The target is the POTRA domain of the cell division protein FtsQ from Caulobacter vibrioides: FRLKTVHIRGASATAQADILKASGLYLDQPTLGMDLADVRDRVQGVGWVKDAKVVRMLPDTVLIAVEER

The starting binder is a nanobody, numbered sequentially along its chain: QVQLQESGGGLVQPGGSLRLSCIASGRTDSLEVVGWFRQVPGKERTFVSGIGWRSDSTYYVNSVKGRFTISRDRAKNTVYLQMNSLKPEDTAVYYCAAMEDGGLFSYWGQGTQVTVSS

Predicted starting complex, target first:
């Protein structure tokens, strides 16, 4: 199982770029061994993000849901 | 379309410092983030740090905050990772990586070995 897609919810299209940059996710990253807590911590480090949830959607997708401040 | 070349790895004692360099060439206009991953044998690559190619926004994994600093020289298309207060657990192959607009990290350098050992 390898990462192909990241879906971002709770942010405008322009703001989604900031989330994707902070996530540190890479193409073909193994999805089963992924440390979702590390991803969430990086996303929550973005200044306008109040809260983040990161969900593994096997086999190839990660969902990042954010709440804006 | 983008080529990345790292340099600056080596052997250092705990508490020491190294600076890694990554030169980007080719069609660099479409890059969004350039940064660093590291890999220990038998494990996947893990994110270390990134810098926005246009914005200069910086990103760090928590384990390196306060010890590593990412920067760039726009004139040379070069990204630097200053690594201070190095620990044995920082030992890894460090890869320069790049993300295009709207994508995931998908361009990779060849890697440079960093070894922290007494």
């Amino acid at each position: 199982f390898r990462l192909k897609t990241v879906h971002i919810r709770g942010a405008s299209a322009t703001a989604q770029a900031d989330i994707l940059k902070a996530s540190g996710l890479y193409l073909d990253q193994p999805t089963l061994g992924m440390d979702l807590a590390d991803v969430r911590d990086r996303v929550q480090g973005v200044g306008w993000v109040k809260d983040a949830k990161v969900v593994r959607m096997l086999p190839d997708t990660v969902l990042i849901a954010v709440e804006e401040r | 379309q983008v080529q990345l070349q790292e340099s600056g790895g080596g052997l250092v004692q705990p508490g020491g410092s190294l600076r890694l360099s990554c030169i980007a060439s080719g069609r660099t206009d479409s890059l969004e983030v350039v940064g660093w991953f590291r890999q220990v044998p038998g494990k996947e690559r893990t994110f270390v740090s990134g810098i926005g190619w246009r914005s200069d926004s910086t990103y760090y994994v928590n384990s390196v905050k306060g010890r590593f600093t990412i920067s760039r020289d726009r004139a040379k298309n070069t990204v630097y990772l200053q690594m201070n207060s190095l620990k044995p657990e920082d030992t890894a192959v460090y890869y320069c990586a790049a993300m295009e607009d709207g994508g995931l990290f998908s361009y990779w350098g060849q890697g440079t070995q960093v070894t922290v050992s007494s």

The structures and outcomes described here are computed predictions, and none has been checked by measurement.

## Variant 1: four swaps across the loops

The binder takes Val33Ser, Ser55Gly, Tyr59Leu and Phe105Leu. Val33 touches the target's Lys21, Tyr59 touches Lys21 and Ala22, and Ser55 has no steady partner. Phe105 lies against target Gly24 and Tyr26 and forms backbone hydrogen bonds with Leu25 and Leu27.

Against the starting design, our first reference, the computed outcome is strongly negative for binding. No reliable pose emerges, possibly because two aromatic contact residues go at once.

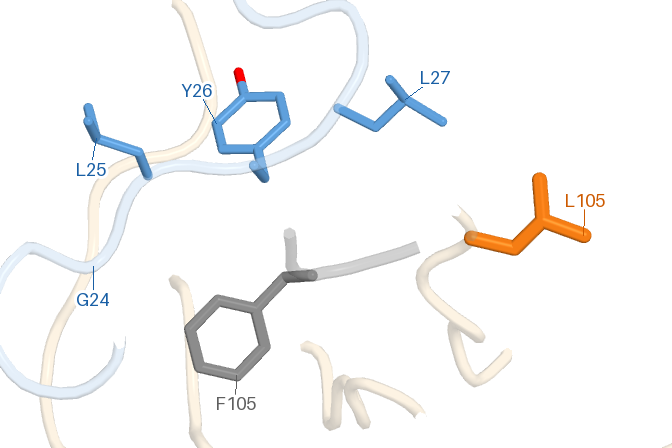
Phe105Leu overlaid on the earlier pose, with the old side chain gray, the new one orange and target Gly24 to Leu27 blue. Dashes in these pictures mark polar contacts in a single prediction; the discussion ignores those that don't recur across predictions.

## Variant 2: positions 33, 103 and 106

Val33Asp, Gly103Leu and Ser106Ile change residues that respectively touch target Lys21, graze Leu20 and rest on Leu27.

The variant is predicted to be sharply affinity-reducing, with no convincing placement on the target. An aspartate near a lysine looks attractive, but burying a charge can be costly, and leucine may not fit where the CDR3 loop has glycine.

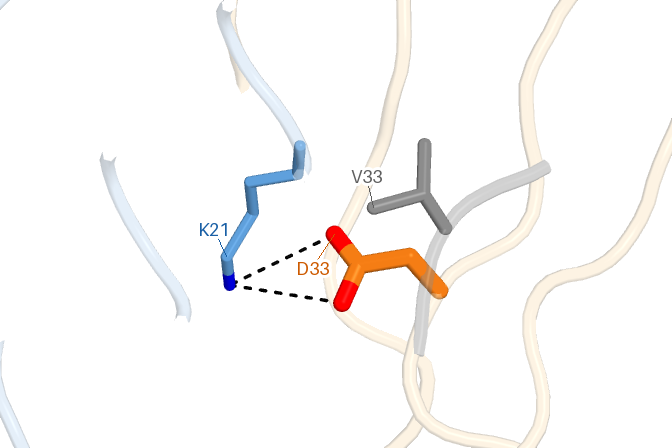
Val33Asp with target Lys21.

## Variant 3: positions 29 and 106

Asp29Phe changes a CDR1 residue with no steady target contact, and Ser106Met changes the one resting on target Leu27.

The pair is computed to bind more tightly and becomes the reference. Phe29 finds no partner and Met106 still meets Leu27, so the contacts alone don't explain the gain. Methionine may simply be a better nonpolar neighbor for leucine.

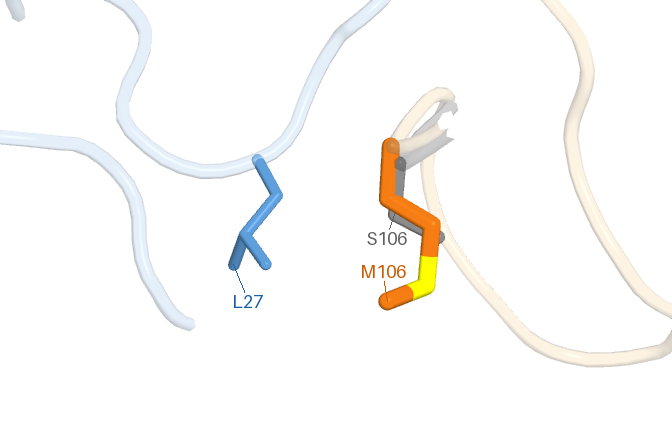
Ser106Met with target Leu27.

## Variant 4: positions 32, 59, 102 and 105

The swaps are Glu32Val, Tyr59Gln, Gly102Leu and Phe105Leu. Glu32 forms a salt bridge with target Lys21, Gly102 grazes Leu20, and the two aromatics cover their patches around Ala22 and Tyr26.

Relative to the reference, the prediction is heavily negative for binding, and the pose is uncertain. Losing a charge pair along with both rings probably removes too much support.

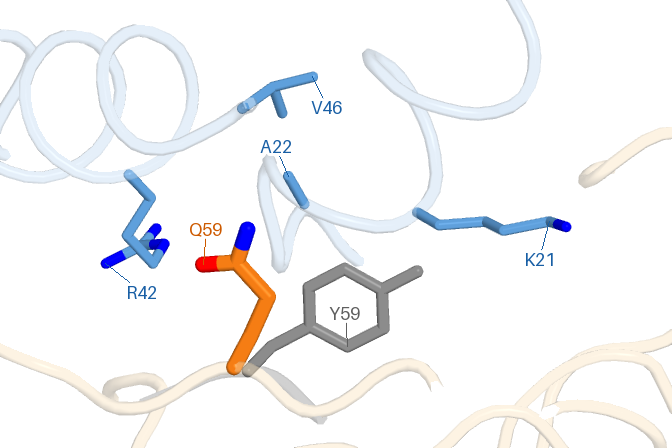
Tyr59Gln overlaid on the earlier pose, with target Lys21, Ala22, Arg42 and Val46.

## Variant 5: the CDR3 glycines

Gly102Trp and Gly103Phe put large rings on two residues that only brush target Leu20.

The prediction classes this as strongly affinity-reducing. Trp102 reaches target Ala13 and Ala17, while Phe103 still only brushes Leu20. Extra contact need not help: glycine allows backbone shapes that other residues resist, and this loop may depend on them.

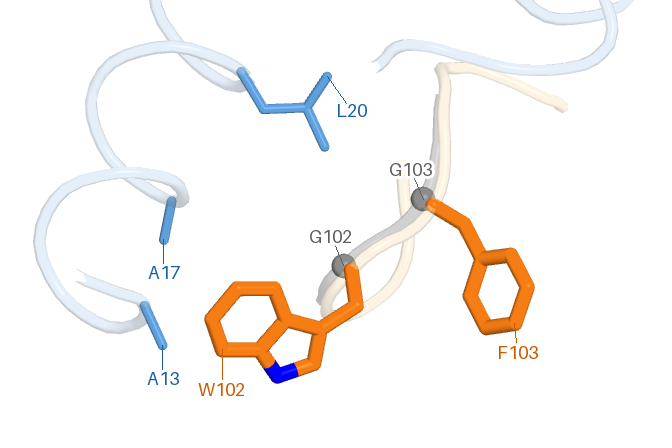
Gly102Trp and Gly103Phe with target Ala13, Ala17 and Leu20.

## Variant 6: around target Lys21

This variant combines Glu32Ser, Val33Ala, Gly52Asp and Arg54Asn. Glu32 holds the salt bridge to target Lys21 and Val33 touches the same lysine, while Gly52 and Arg54 in CDR2 have no steady contacts.

Computed binding is tighter, and all four swaps carry forward. Asp52 takes over the salt bridge, despite lying near the target's similarly charged Asp18. Ala33 keeps its contact, Ser32 and Asn54 graze Lys21, and binder Arg45 gains a backbone hydrogen bond to target Tyr26. Position 52 may be a better place for the acid, and removing Arg54 may ease repulsion with the lysine.

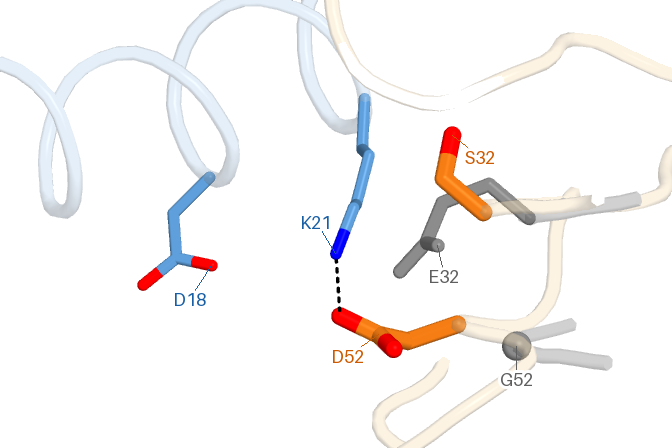
Gly52Asp and Glu32Ser with target Asp18 and Lys21.

## Variant 7: three neighbors in CDR3

Next come Glu100Asp, Asp101Glu and Gly102Ser. Neither acid has a steady partner, and Gly102 skims target Leu20.

The computed outcome is positive for binding, making this the new reference. None of the new residues holds a target contact. Binder Met99 even loses target Leu20, and binder Leu104 loses Leu3 and Val6. The contacts don't explain the improvement, though a change in loop shape might.

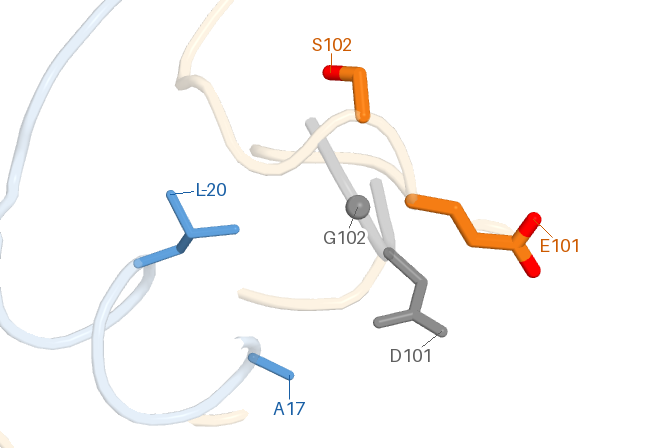
Gly102Ser and Asp101Glu with target Ala17 and Leu20.

## Variant 8: positions 59, 103 and 104

The swaps are Tyr59Asp, Gly103Ala and Leu104Met. Tyr59 sits on target Lys21 and Ala22, Gly103 grazes Leu20, and Leu104 nestles against Leu25, Tyr26 and Leu27.

The set is modelled as severely affinity-reducing and yields no dependable pose. Aspartate cannot supply tyrosine's broad surface, though either CDR3 change could also be responsible.

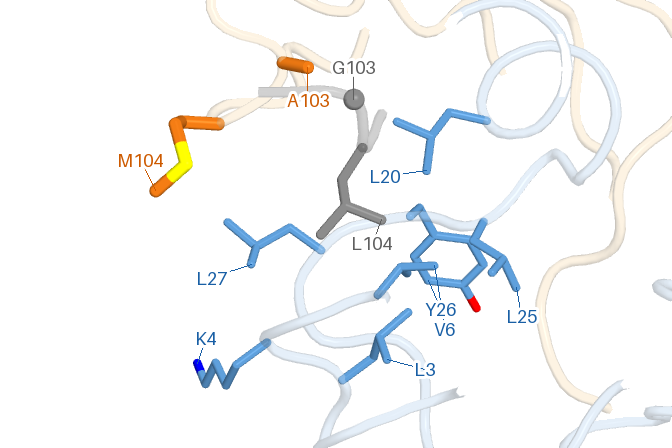
Leu104Met and Gly103Ala overlaid on the earlier pose, with target residues including Leu20 and Leu25 to Leu27.

## Variant 9: positions 32 and 103

Ser32Tyr and Gly103Asp replace small residues that lightly touch target Lys21 and Leu20, respectively.

Predicted binding is much weaker, with no clear pose. Tyrosine could crowd the lysine, while aspartate brings charge near a leucine and restricts the loop's backbone.

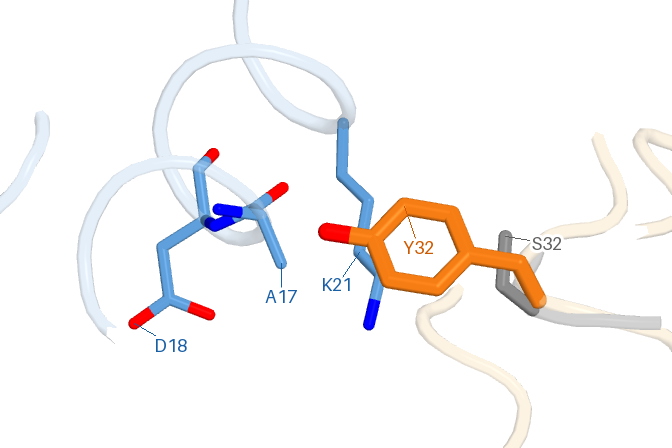
Ser32Tyr overlaid on the earlier pose, with target Ala17, Asp18 and Lys21.

## Variant 10: the same pair with position 106

Ser32Tyr and Gly103Asp now come with Met106Gly, which removes the side chain resting on target Leu27.

Against the reference, the computed result is strongly negative for binding. This time there is a pose: Tyr32 lies against target Lys21 and binder Met99 regains Leu20, but Asp103 and Gly106 have no steady partners. Since the tyrosine can apparently fit, suspicion leans toward Asp103, perhaps compounded by the lost Leu27 contact.

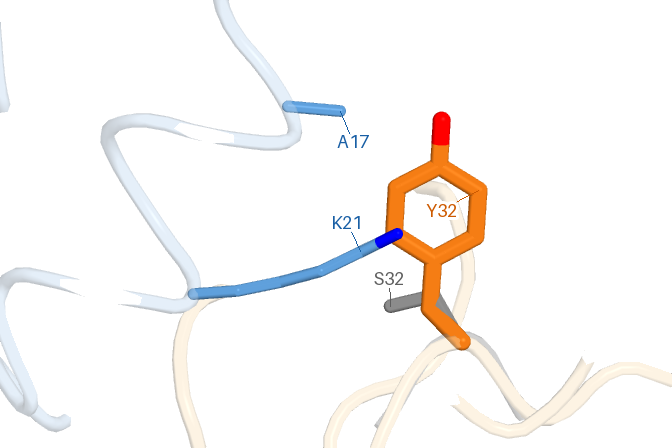
Ser32Tyr with target Ala17 and Lys21.

## Variant 11: positions 59, 104 and 106

Tyr59Phe removes a hydroxyl from the ring on target Lys21 and Ala22. Leu104Val and Met106Ile alter residues lying along the target's Leu25 to Leu27 stretch.

The predicted effect is sharply affinity-reducing, and the binder finds no settled position. These swaps look conservative, but valine and isoleucine branch next to the backbone and may distort CDR3. The missing hydroxyl could matter too.

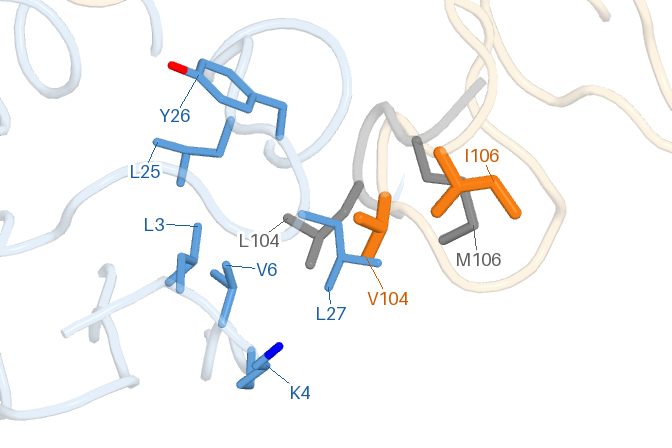
Leu104Val and Met106Ile overlaid on the earlier pose, with target residues including Leu25, Tyr26 and Leu27.

## Variant 12: positions 32, 52 and 99

Ser32Gly, Asp52Glu and Met99Ala all surround target Lys21. Ser32 grazes it, Asp52 pairs with its charge, and Met99 leans on it.

Computed binding is weaker. Glu52 touches the lysine without a salt bridge and remains near target Asp18, while Gly32 only grazes Lys21. Binder positions 59 and 99 lose their Lys21 contacts, although Leu104 gains target Leu20. The longer acid may keep the repulsion while missing the charge pair.

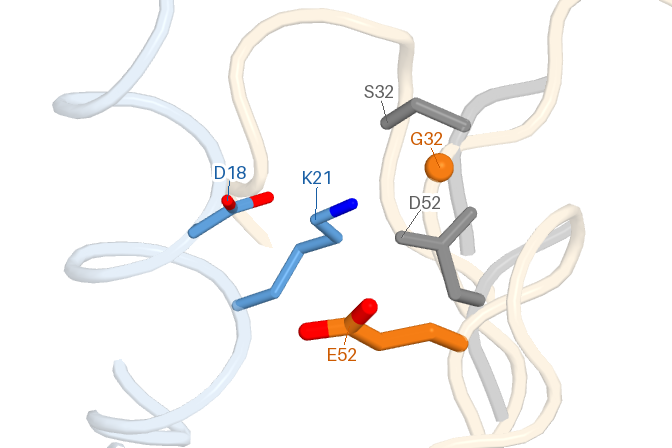
Asp52Glu and Ser32Gly with target Asp18 and Lys21.

## Variant 13: positions 33, 59, 104 and 105

Ala33Ile and Tyr59Leu change two residues touching target Lys21. Leu104Gly and Phe105Leu change the pair lying along target Gly24 to Leu27.

Compared with the reference, the prediction is heavily negative for binding, with no trustworthy pose. Stripping nonpolar surface from CDR3 is a plausible cause, but the four effects can't be separated.

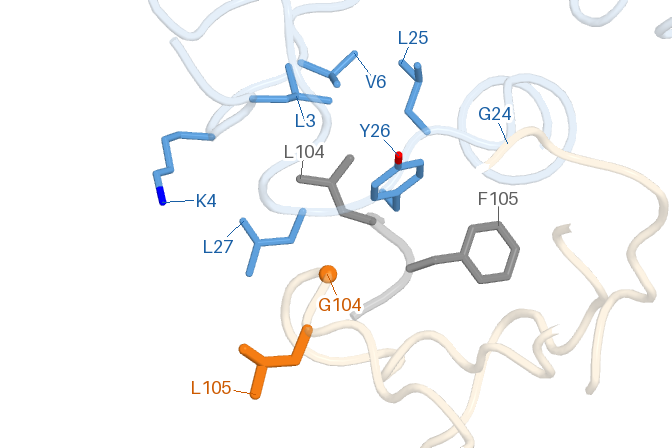
Leu104Gly and Phe105Leu overlaid on the earlier pose, with target residues including Gly24 to Leu27.

## Variant 14: positions 29, 34, 100 and 103

The swaps are Phe29Asp, Val34Met, Asp100Glu and Gly103Asp. Of the old residues, only Gly103 has even a light contact, with target Leu20.

The variant is predicted to be strongly affinity-reducing, and its placement is unresolved. Every variant replacing Gly103 so far fares badly, suggesting that the loop needs glycine there, although that swap never comes alone.

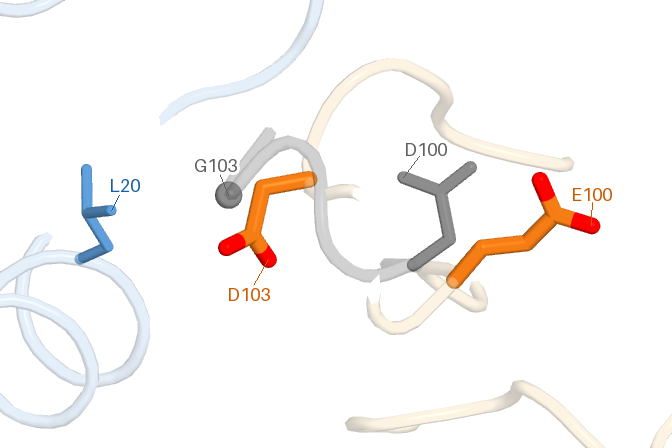
Gly103Asp and Asp100Glu overlaid on the earlier pose, with target Leu20.

## Variant 15: positions 32, 52 and 106

Ser32Gly and Asp52Ser change a light contact and the salt bridge to target Lys21. Met106Ser shortens the residue on target Leu27.

Computed binding is essentially unaltered, so the reference stays. Ser52 touches and hydrogen-bonds to Lys21, Gly32 adds a backbone hydrogen bond to it, and Ser106 still meets Leu27. Those bonds, plus relief from repulsion with target Asp18, may offset the lost salt bridge.

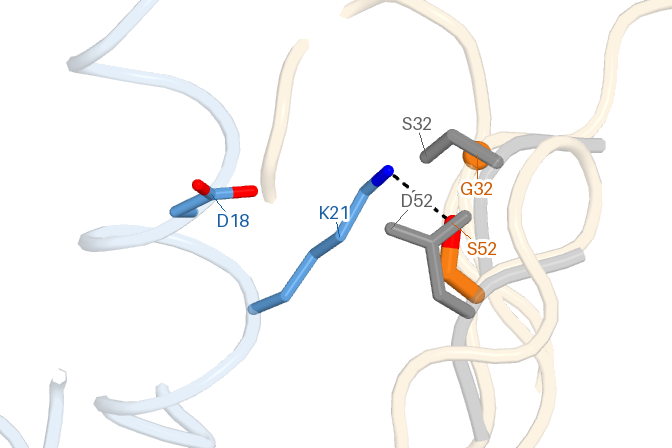
Asp52Ser and Ser32Gly with target Asp18 and Lys21.

## Variant 16: positions 32 and 105

Ser32Trp enlarges a residue grazing target Lys21, and Phe105Met replaces the ring against target Gly24 and Tyr26.

The modelled outcome is strongly negative for binding, and no reliable pose appears. Methionine can make the same backbone hydrogen bonds, but the ring may help hold them in position. Tryptophan may also be too bulky.

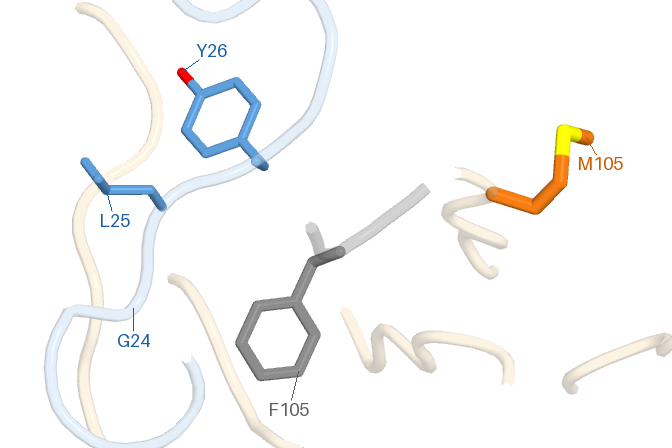
Phe105Met overlaid on the earlier pose, with target Gly24, Leu25 and Tyr26.

## Variant 17: positions 31, 34 and 99

Leu31Ile and Val34Ile alter CDR1 residues without steady target contacts, while Met99Ala trims a side chain touching target Lys21.

The set is predicted to be affinity-enhancing and becomes the reference. None of the new residues holds a target contact, but binder Ser32 now settles against Lys21 and Leu104 reaches target Leu20. That leucine contact also accompanies Met99Ala in variant 12, so alanine may let CDR3 repack. That variant does worse overall, however, and the isoleucines may share the credit here.

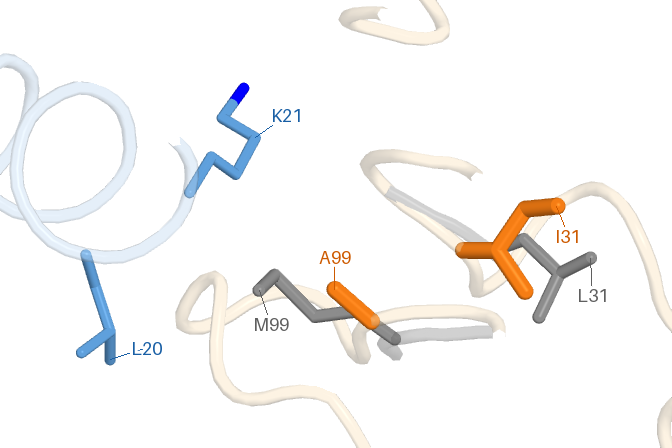
Met99Ala and Leu31Ile with target Leu20 and Lys21.

## Variant 18: positions 52 and 106

Asp52Ser and Met106Ser replace the salt-bridge partner of target Lys21 and the methionine on target Leu27.

Computed binding is weaker, and the reference stands. Ser52 hydrogen-bonds to Lys21, binder Ser32 trades packing on that lysine for a backbone hydrogen bond, and Phe105 gains contact with it. Ser106 keeps Leu27. These contacts apparently fall short of replacing the charge pair and methionine. Both swaps are tolerated in variant 15, so their cost may depend on Gly32 or on the changes at 31, 34 and 99.

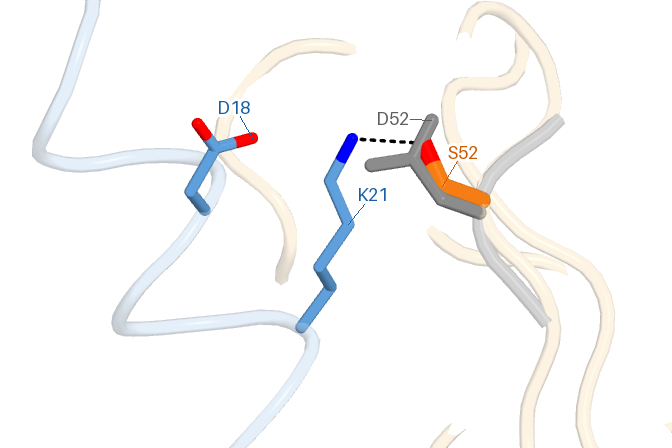
Asp52Ser with target Asp18 and Lys21.

## What this target wants

The best design is variant 17, which includes the swaps from variants 3, 6 and 7 and is predicted to bind far better than the start: QVQLQESGGGLVQPGGSLRLSCIASGRTFSISAIGWFRQVPGKERTFVSGIDWNSDSTYYVNSVKGRFTISRDRAKNTVYLQMNSLKPEDTAVYYCAAADESGLFMYWGQGTQVTVSS

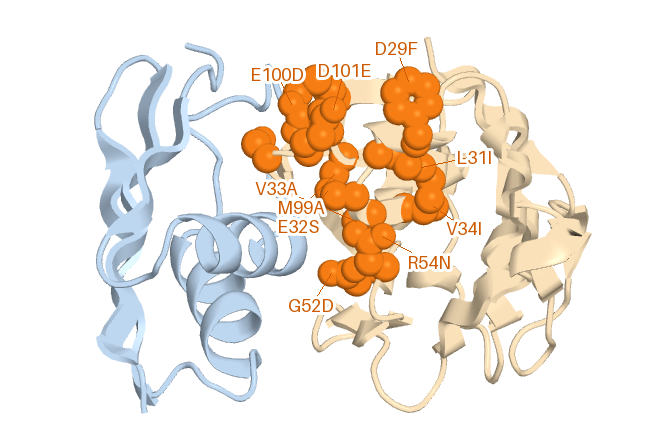
The final complex, with the target pale blue, the binder pale orange and side chains that differ from the start as orange spheres.

The predictions favor a close, largely nonpolar fit along the target's Gly24 to Leu27 loop. On the binder, that means leucine at 104, phenylalanine at 105 with its backbone hydrogen bonds, and probably methionine at 106. The framework, never varied here, contributes too: Phe37, Arg45 and Trp108 surround target Tyr26, Phe47 meets Gly24 and Arg42, and Glu44 meets Pro30.

Around target Lys21, they favor small binder residues at 32, 33 and 99, an aspartate at 52 for the salt bridge, and tyrosine at 59 against target Ala22. Serine at 52 is tolerated in one setting, while glutamate misses the salt bridge.

They disfavor replacing binder Tyr59, Gly103, Leu104 or Phe105, or putting a large aromatic at 32. Every variant doing so is predicted to bind far more weakly, though each carries other swaps too. The favored route keeps that core intact and adjusts the residues around it.